Biochemist: The target is a PadR-like family transcriptional regulator from Heyndrickxia coagulans: MLYKDIFALKVYFIQYIPEEKILPLFQDQLDQREQKLSELKSRYQLIFAQREEKMGLVADELGHYLVLTKAISREESYVDWLKKSIRFIRQKR

The starting antibody Fv, numbered sequentially along each chain, is: VH: QVQLQESGAEVMKPGASVKISCKATGYLLSVINLEWVKQRPGHGLEWIGEIDPNKGEAYYNEKFKGKATFTADTSSNTAYMQLSSLTSEDSAVYYCARLQSNRGYWGQGTTLTVSS VL: DIELTQSPATLSVTPGDSVSLSCRASQSIGGNLHWYQQKSHESPRLLIKYASTLMSGIPSRFSGSGSGTDFTLSINSVETEDFGMYFCQQIYNNYITFGGGTKLEIK

Predicted structure:
Amino acid sequence: MLYKDIFALKVYFIQYIPEEKILPLFQDQLDQREQKLSELKSRYQLIFAQREEKMGLVADELGHYLVLTKAISREESYVDWLKKSIRFIRQKR
Amino acid sequence: QVQLQESGAEVMKPGASVKISCKATGYLLSVINLEWVKQRPGHGLEWIGEIDPNKGEAYYNEKFKGKATFTADTSSNTAYMQLSSLTSEDSAVYYCARLQSNRGYWGQGTTLTVSS
Amino acid sequence: DIELTQSPATLSVTPGDSVSLSCRASQSIGGNLHWYQQKSHESPRLLIKYASTLMSGIPSRFSGSGSGTDFTLSINSVETEDFGMYFCQQIYNNYITFGGGTKLEIK
């Protein structure tokens, strides 16, 4: 089930969103994604900052590292897409 | 708690350049866009532009192209604005800010005085 | 550029009065307008986002209304800490602009 991203569903039907509510909708989501990404990056710095090499990670450390870096990568893409989308929307105005 | 901390007041000669810093705490600067604003008495508030520190992309108000240059150092969580070829019209208070955020964060302002 | 015209330039009142501050945009901006308060020697503080949404921690005597080109900031029963400058800001397009401000001062 892929409807956990309710935001993407709202954007798909953007023609039904009042114009004055489009930017607040995008900005609210961007604020949420920025907060999440900042938290994930801070967690990465806390857990892995002293590790100059990742080849020495043991199994549970490796799993945490891979899952955390995947989450960071996903949130970075989401934040970037939101920033570009907002700029594009405002540029057409 | 997010805070934006700017560098201290500057007194400069015409023709010089100055670099104003904006250090973020409580939030990673690499994640957010940051805006710069000029305030002079009698001229109100003017938006200078914004930077995306993660991409190093900067967008400038046309009035400030060639005057202002934005950079950021994400490792120190600090953004910078350089003002070049200073004139008396550059004397103002300069803010870094999150103008588009639902939270509305502003630095404390940096007073720049350009005098001969 | 979208010009924002604030009126009046100065508003002199006694604490307890109710007041309205005007911001007019040179073109329709929908509800894409923010209101700021700036006290002497301080940075601006966001009061109201998107024309009518009161920021957390801002007293309920502040309210905003309007859409399109005409916007109003209302203060019901002005208190002594409310005196200072008030600015509107549009975020409709990528070229952010501010109004010239209204000074709220004690009569």
């Amino acid at each position: 089930m892929l409807y956990k991203d309710i935001f993407a569903l709202k954007v798909y039907f953007i023609q039904y969103i009042p114009e004055e509510k489009i930017l607040p909708l995008f900005q609210d989501q961007l604020d949420q994604r920025e907060q999440k990404l900042s938290e994930l990056k801070s967690r990465y710095q806390l857990i892995f900052a002293q590790r100059e090499e990742k080849m020495g990670l043991v199994a549970d450390e490796l799993g945490h590292y891979l899952v955390l870096t995947k989450a960071i990568s996903r949130e970075e893409s989401y934040v970037d897409w939101l920033k570009k989308s907002i700029r594009f929307i405002r540029q057409k105005r | 708690q997010v805070q934006l901390q700017e560098s201290g007041a500057e007194v400069m000669k015409p023709g010089a350049s100055v670099k104003i810093s904006c250090k973020a705490t409580g939030y990673l600067l690499s994640v957010i866009n940051l805006e710069w604003v000029k305030q002079r008495p009698g001229h109100g508030l003017e938006w200078i532009g914004e930077i995306d520190p993660n991409k190093g992309e900067a967008y400038y108000n046309e009035k400030f192209k060639g005057k202002a240059t934005f950079t950021a150092d994400t490792s120190s969580n600090t953004a910078y604005m350089q003002l070049s070829s200073l004139t008396s019209e550059d004397s103002a208070v300069y803010y870094c800010a999150r103008l588009q955020s639902n939270r509305g964060y502003w630095g404390q302002g940096t007073t720049l005085t350009v005098s001969s | 550029d979208i010009e924002l015209t604030q009126s009046p330039a100065t508003l002199s009142v006694t604490p307890g009065d109710s007041v309205s501050l005007s911001c007019r945009a040179s073109q329709s901006i929908g509800g894409n307008l923010h209101w700021y308060q700036q006290k002497s020697h301080e940075s601006p503080r966001l009061l109201i986002k998107y024309a009518s949404t009161l920021m957390s921690g801002i007293p309920s005597r502040f309210s905003g209304s309007g859409s399109g080109t005409d916007f109003t900031l209302s203060i019901n029963s002005v208190e002594t800490e409310d005196f200072g400058m008030y600015f509107c800001q549009q975020i409709y397009n990528n070229y952010i602009t501010f109004g010239g401000g209204t000074k709220l001062e004690i009569k």

Structural biologist: All structures and binding effects here are computed estimates that only experiments could confirm.

Biochemist: The first candidate has isoleucine in place of heavy-chain Val31, which rests against target Glu34, Leu37 and Ser38 and hydrogen-bonds to Lys83 through its backbone. What happens?

Structural biologist: The replacement is predicted to be tolerated. Isoleucine keeps the same contacts, so its extra carbon seems to fit without adding anything. The starting design remains the current lead.

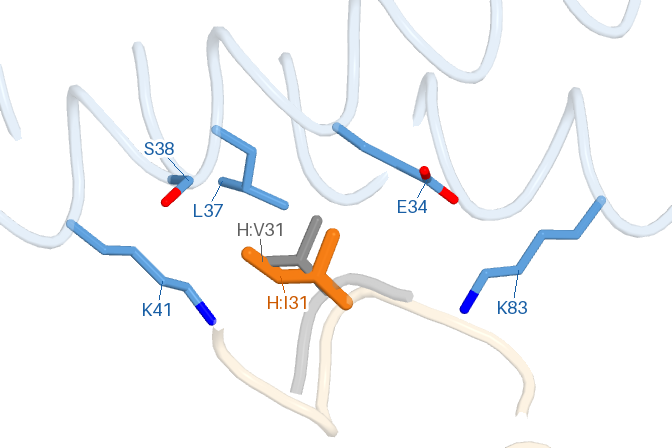
Isoleucine in place of heavy-chain Val31 near target Glu34, Leu37 and Ser38, with the old side chain gray, the new one orange and target residues blue. Dashes in these pictures mark polar contacts in a single prediction; the text goes by what most predictions agree on, which may be fewer bonds.

Biochemist: What about tyrosine in place of light-chain Asn93, whose backbone hydrogen-bonds to target Arg90?

Structural biologist: Expected affinity is about the same, so the lead stays. The ring lies against target Arg93, perhaps making up for the bond to Arg90, which disappears.

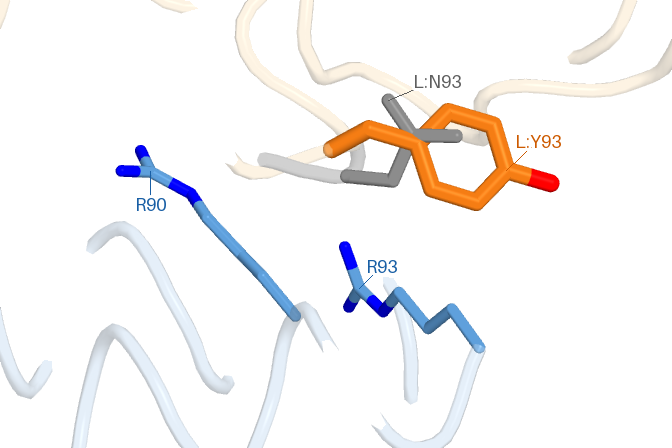
Tyrosine in place of light-chain Asn93, with target Arg90 and Arg93.

Biochemist: Next door, light-chain Tyr92 packs against target Arg93. How does valine fare in its place?

Structural biologist: It is far less likely to bind, by the model, and is dropped. Valine only grazes target Arg90, and new contacts from its neighbours don't compensate. An aromatic face suits arginine's flat, charged end, and a short branched side chain probably cannot stand in for it.

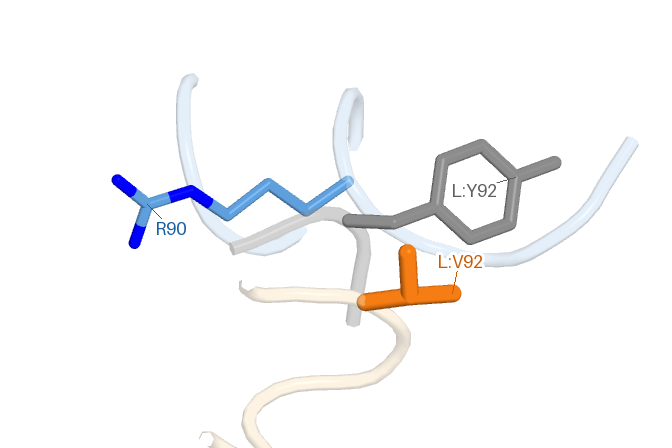
Valine in place of light-chain Tyr92 near target Arg90, with the old binder laid onto the new pose.

Biochemist: Take these heavy-chain replacements together: leucine in place of Ile32, isoleucine in place of Asn33, tyrosine in place of Asp52 and serine in place of Asn102. On the target, Ile32 touches Glu34, Asn33 hydrogen-bonds to Lys83, Asp52 forms a salt bridge with that lysine, and Asn102 bonds to and packs against Asp31.

Structural biologist: The modelled interface deteriorates, so none is kept. Target Lys83 gains a backbone bond from the leucine, but the isoleucine and tyrosine merely pack against it. Serine still bonds to target Asp31, without the packing. Depriving the lysine of polar side-chain partners may be costly, though the replacements can't be judged separately.

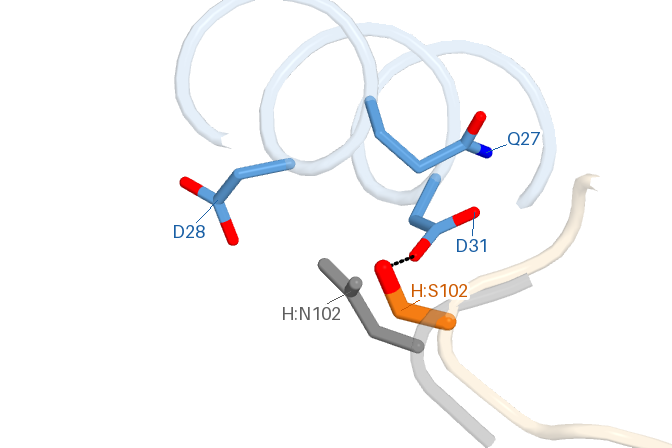
Serine in place of heavy-chain Asn102, with target Gln27, Asp28 and Asp31.

Biochemist: Another heavy-chain set has isoleucine in place of Val31, phenylalanine in place of Asn33, glutamine in place of Glu50 and glutamate in place of Asn102. Glu50 pairs with target Arg87; the others contact the target's Glu34 patch, Lys83 and Asp31, respectively.

Structural biologist: This is expected to reduce affinity, and the lead stands. Phenylalanine lies against target Lys83 and Arg87, the Arg87 salt bridge becomes a hydrogen bond, and the glutamate sits near target Asp28 and Asp31. Repulsion and lost polar pairing are plausible causes, since the isoleucine alone appears neutral.

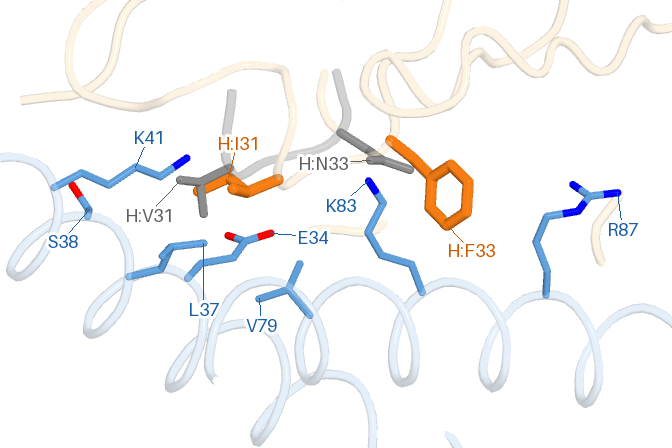
Isoleucine in place of heavy-chain Val31 and phenylalanine in place of heavy-chain Asn33, with target Glu34, Leu37, Lys83 and Arg87.

Biochemist: Heavy-chain Gln100 packs against and hydrogen-bonds to target Arg90, while its backbone bonds to target Gln27. What does asparagine do in its place?

Structural biologist: It is predicted to be advantageous, and this candidate becomes the current lead. Both hydrogen bonds survive while the packing goes, so the contacts don't explain the gain. A shorter amide may simply have less flexibility to lose on binding.

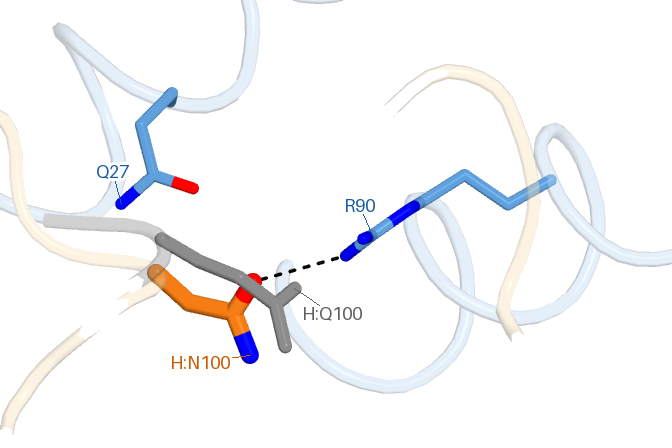
Asparagine in place of heavy-chain Gln100, with target Gln27 and Arg90.

Biochemist: On that lead's heavy chain, consider phenylalanine in place of Tyr59, tyrosine in place of Asn100, glycine in place of Ser101 and aspartate in place of Asn102. Tyr59 lies against target Arg87, Asn100 bonds to target Gln27 and Arg90, Ser101 brushes target Gln27 and Asp31, and Asn102 bonds to the latter.

Structural biologist: The candidate is less likely to bind, by the model, and is set aside. Phenylalanine and glycine preserve their contacts, but tyrosine trades both hydrogen bonds for packing on target Arg90. Aspartate brings negative charge beside target Asp28 and Asp31. Either of those changes could be responsible.

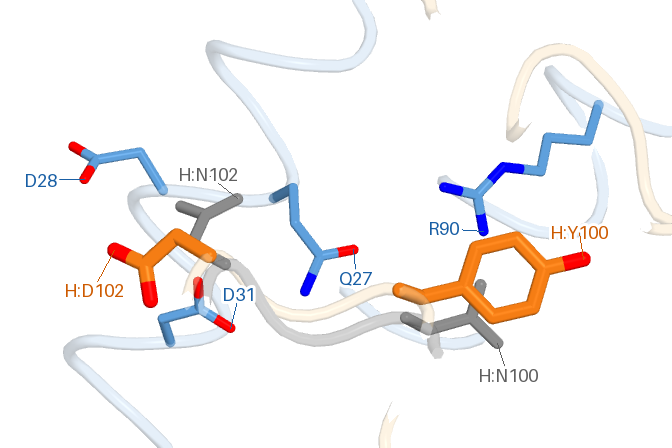
Aspartate in place of heavy-chain Asn102 and tyrosine in place of heavy-chain Asn100, with target Gln27, Asp28, Asp31 and Arg90.

Biochemist: And just aspartate in place of heavy-chain Tyr59, the ring against target Arg87?

Structural biologist: That is predicted to be damaging, so tyrosine stays. A salt bridge to target Arg87 does form, but heavy-chain Glu50 already supplies one in the lead. Covering the arginine with a ring may be worth more than a second charge.

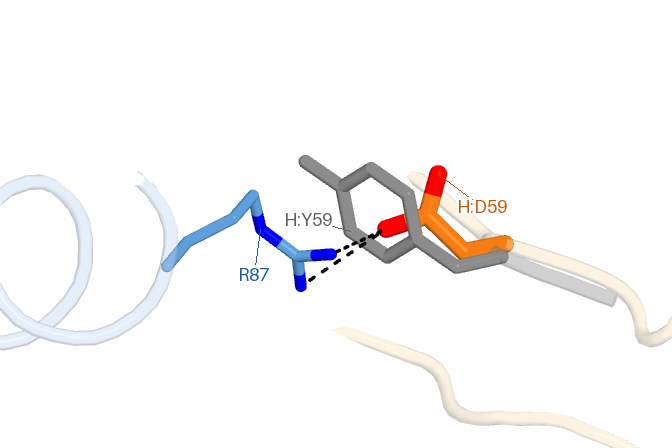
Aspartate in place of heavy-chain Tyr59, with target Arg87.

Biochemist: Now combine valine in place of heavy-chain Ile32, glutamate in place of heavy-chain Tyr59, leucine in place of light-chain Tyr92 and aspartate in place of light-chain Asn93. In order, the old residues contact target Glu34, Arg87, Arg93 and Arg90.

Structural biologist: Expected affinity falls, leaving the lead unchanged. Valine still touches target Glu34, and leucine's backbone bonds to target Arg90. The new acids form salt bridges with target Arg87 and Arg93, yet both arginines lose their tyrosine. That fits a preference for rings there, without isolating the cause.

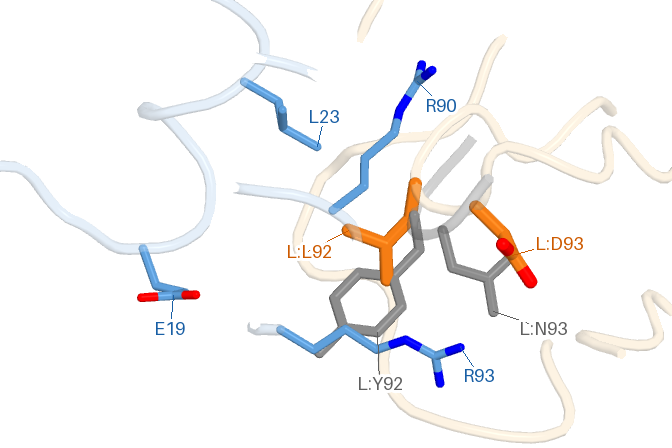
Leucine in place of light-chain Tyr92 and aspartate in place of light-chain Asn93, with target Arg90 and Arg93.

Biochemist: Light-chain Gly30 has no consistent contact with the target. What comes of leucine in its place?

Structural biologist: The modelled interface improves, making this the current lead, with heavy-chain Asn100 carried along. Leucine reaches target Glu19 and Glu20. Even charged residues have greasy stems, and covering them probably extends the interface where glycine offers no side chain.

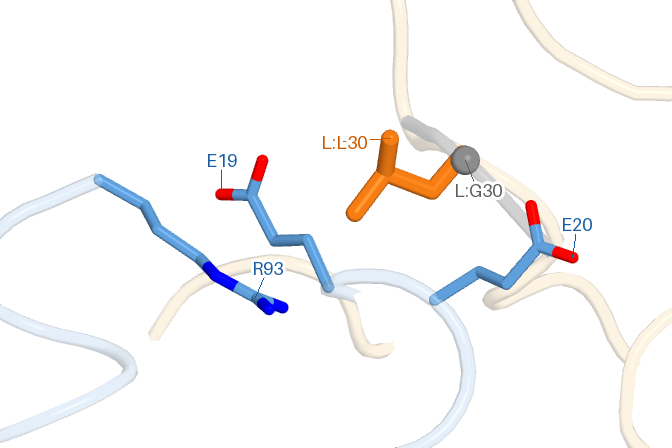
Leucine in place of light-chain Gly30, with target Glu19, Glu20 and Arg93.

Biochemist: How about proline in place of heavy-chain Ser101, which only skims target Gln27 and Asp31?

Structural biologist: It is expected to reduce affinity and isn't retained. Proline makes no stable contact, and neighbouring heavy-chain Asn100 exchanges its bonds to target Gln27 and Arg90 for one to Asp31. Proline's constrained backbone probably reshapes the loop.

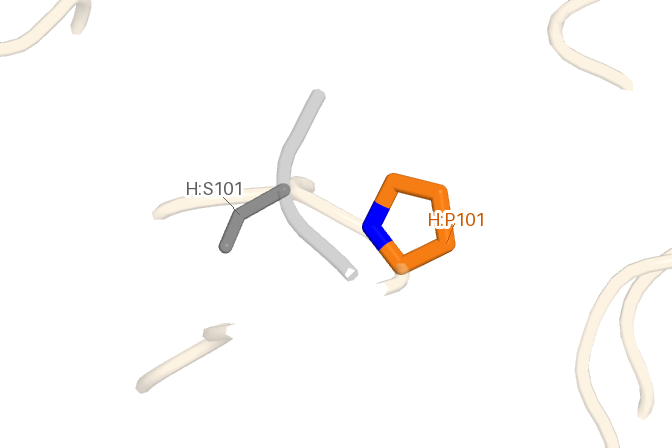
Proline in place of heavy-chain Ser101, with the old binder laid onto the new pose and no target residue close enough to draw.

Biochemist: This candidate has arginine in place of heavy-chain Ser30, leucine in place of heavy-chain Ile32, methionine in place of heavy-chain Glu50 and arginine in place of light-chain Tyr50. The originals meet target Lys41, Glu34, Arg87 and Pro24, respectively.

Structural biologist: The combination is predicted to be severely damaging and is discarded. The model finds no reliable binding arrangement, so there are no new contacts to interpret. Placing arginine near target Lys41 and removing the acid that pairs with target Arg87 are suspects only.

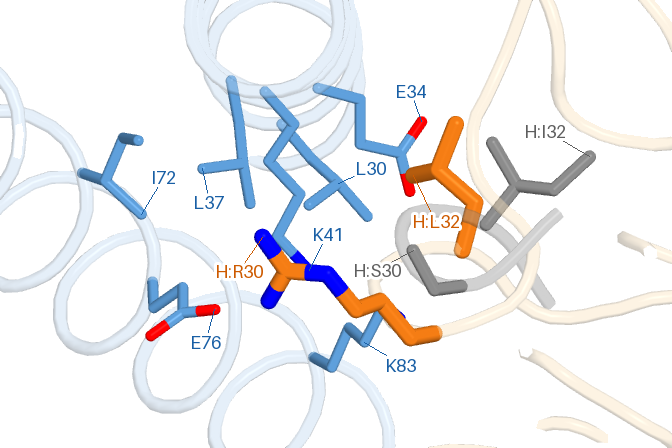
Leucine in place of heavy-chain Ile32 and arginine in place of heavy-chain Ser30, laid onto the earlier design's pose near target Glu34, Leu37, Lys41 and Lys83.

Biochemist: What does the current lead make of isoleucine in place of heavy-chain Val31, still against target Glu34, Leu37 and Ser38?

Structural biologist: Again it is predicted to be tolerated, and the lead holds. Isoleucine now also reaches target Lys41, but heavy-chain Leu28 loses its backbone bond to target Ser38, possibly cancelling the benefit.

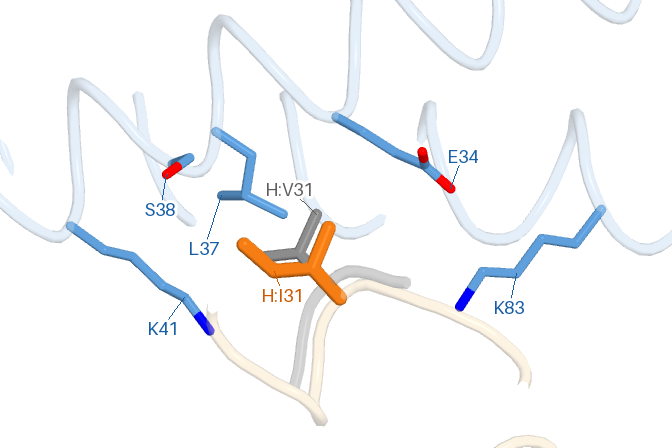
Isoleucine in place of heavy-chain Val31, with target Glu34, Leu37, Ser38 and Lys41.

Biochemist: Consider glutamate in place of heavy-chain Ser30, tyrosine in place of heavy-chain Arg98, histidine in place of heavy-chain Asn102 and histidine in place of light-chain Leu30. The serine bonds to target Lys41, the arginine forms a salt bridge with target Glu34, the asparagine bonds to target Asp31, and the leucine covers target Glu19 and Glu20.

Structural biologist: The modelled interface deteriorates sharply, so nothing carries forward. Glutamate pairs with target Lys41, and the light-chain histidine keeps leucine's contacts. However, target Glu34 gets only a hydrogen bond from tyrosine, and target Asp31 loses its bond from the binder's side chain. Weaker pairing with these acids may contribute, as may two lost light-chain backbone bonds.

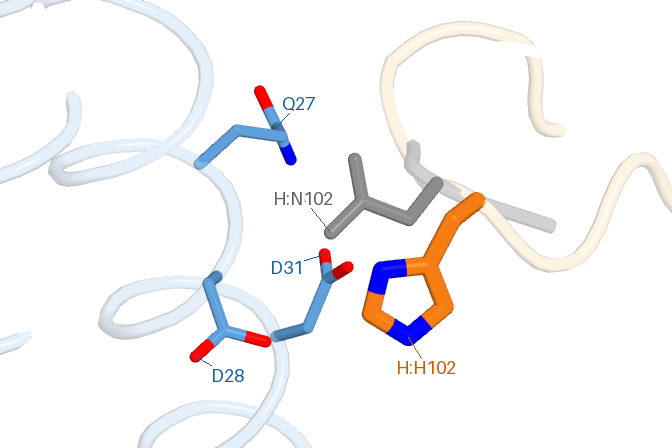
Histidine in place of heavy-chain Asn102, with target Gln27, Asp28 and Asp31.

Biochemist: What about tyrosine in place of heavy-chain Asn100 by itself, where asparagine bonds to target Gln27 and Arg90?

Structural biologist: That candidate is less likely to bind, by the model, so asparagine remains. The ring packs against target Arg90, but both bonds vanish, as does the salt bridge between heavy-chain Arg98 and target Glu34. This spot seems to suit a compact polar group better than a ring.

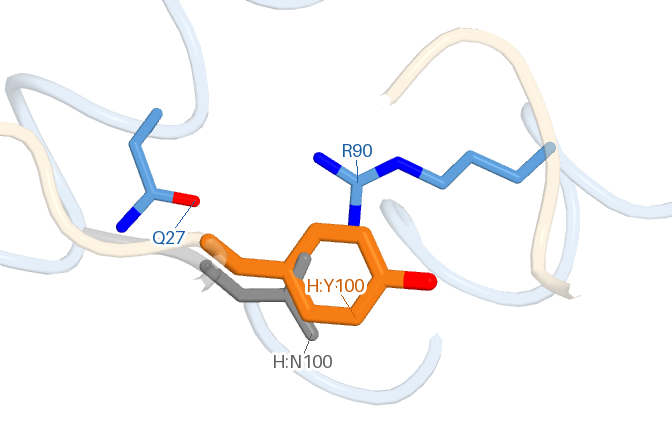
Tyrosine in place of heavy-chain Asn100, with target Gln27 and Arg90.

Biochemist: Heavy-chain Leu28 touches target Lys41, and its backbone bonds to target Ser38. Suppose phenylalanine takes its place?

Structural biologist: Predicted affinity hardly moves, and the lead is unchanged. The ring spans target Lys41 and Ser42 but the backbone bond is lost, apparently an even trade.

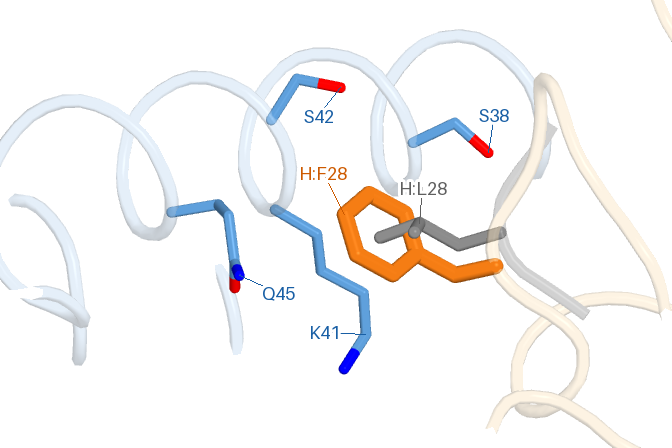
Phenylalanine in place of heavy-chain Leu28, with target Ser38, Lys41, Ser42 and Gln45.

Biochemist: Then take phenylalanine in place of heavy-chain Leu28 and isoleucine in place of heavy-chain Val31, both beside target Ser38. Add lysine in place of heavy-chain Asn54, which grazes target Lys41, and threonine in place of light-chain Asn93, whose backbone bonds to target Arg90.

Structural biologist: Together they are expected to enhance affinity, and this becomes the current lead. Phenylalanine covers target Lys41, Ser42 and Gln45, isoleucine also reaches Lys41, and the new lysine forms a salt bridge with target Glu76. Threonine makes only glancing contact. Since phenylalanine and isoleucine each appear neutral alone, the salt bridge is a tempting explanation, but the replacements may cooperate.

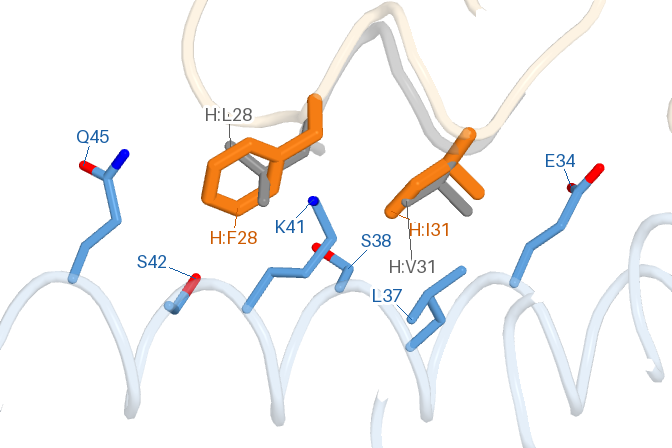
Isoleucine in place of heavy-chain Val31 and phenylalanine in place of heavy-chain Leu28, with target Leu37, Ser38, Lys41, Ser42 and Gln45.

Biochemist: Which design comes out best overall?

Structural biologist: That last candidate, which has a confidently modelled interface and is predicted to be far more likely to bind than the start. It carries heavy-chain Phe28, Ile31, Lys54 and Asn100, with light-chain Leu30 and Thr93: VH: QVQLQESGAEVMKPGASVKISCKATGYFLSIINLEWVKQRPGHGLEWIGEIDPKKGEAYYNEKFKGKATFTADTSSNTAYMQLSSLTSEDSAVYYCARLNSNRGYWGQGTTLTVSS VL: DIELTQSPATLSVTPGDSVSLSCRASQSILGNLHWYQQKSHESPRLLIKYASTLMSGIPSRFSGSGSGTDFTLSINSVETEDFGMYFCQQIYTNYITFGGGTKLEIK

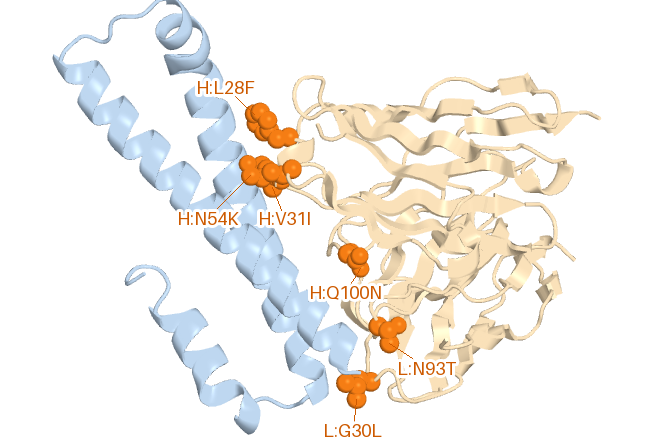
The whole final complex, with the target pale blue, the binder pale orange and side chains that differ from the start as orange spheres.

Biochemist: So what does this target want from a binder?

Structural biologist: The predictions favor a mix of polar pairing and packing along its charged helices. They favor rings at heavy-chain Tyr59 and light-chain Tyr92, against target Arg87 and Arg93, and a short amide at heavy-chain position 100, bonding to target Arg90. Leucine at light-chain position 30 usefully covers target Glu19 and Glu20, while heavy-chain positions 28 and 31 accept larger hydrophobic side chains around target Leu37 to Gln45.

The best model also pairs heavy-chain Glu50 with target Arg87, heavy-chain Asn33 and Asp52 with target Lys83, heavy-chain Lys54 with target Glu76, and heavy-chain Arg98 with target Glu34. Neutral heavy-chain Asn102 bonds to target Asp28 and Asp31. These positions change only in combinations, so their individual worth is less certain.

The predictions argue against trading those two tyrosines for acids or aliphatic side chains, against tyrosine at heavy-chain position 100 or proline at 101, and, more tentatively, against negative charge at heavy-chain position 102.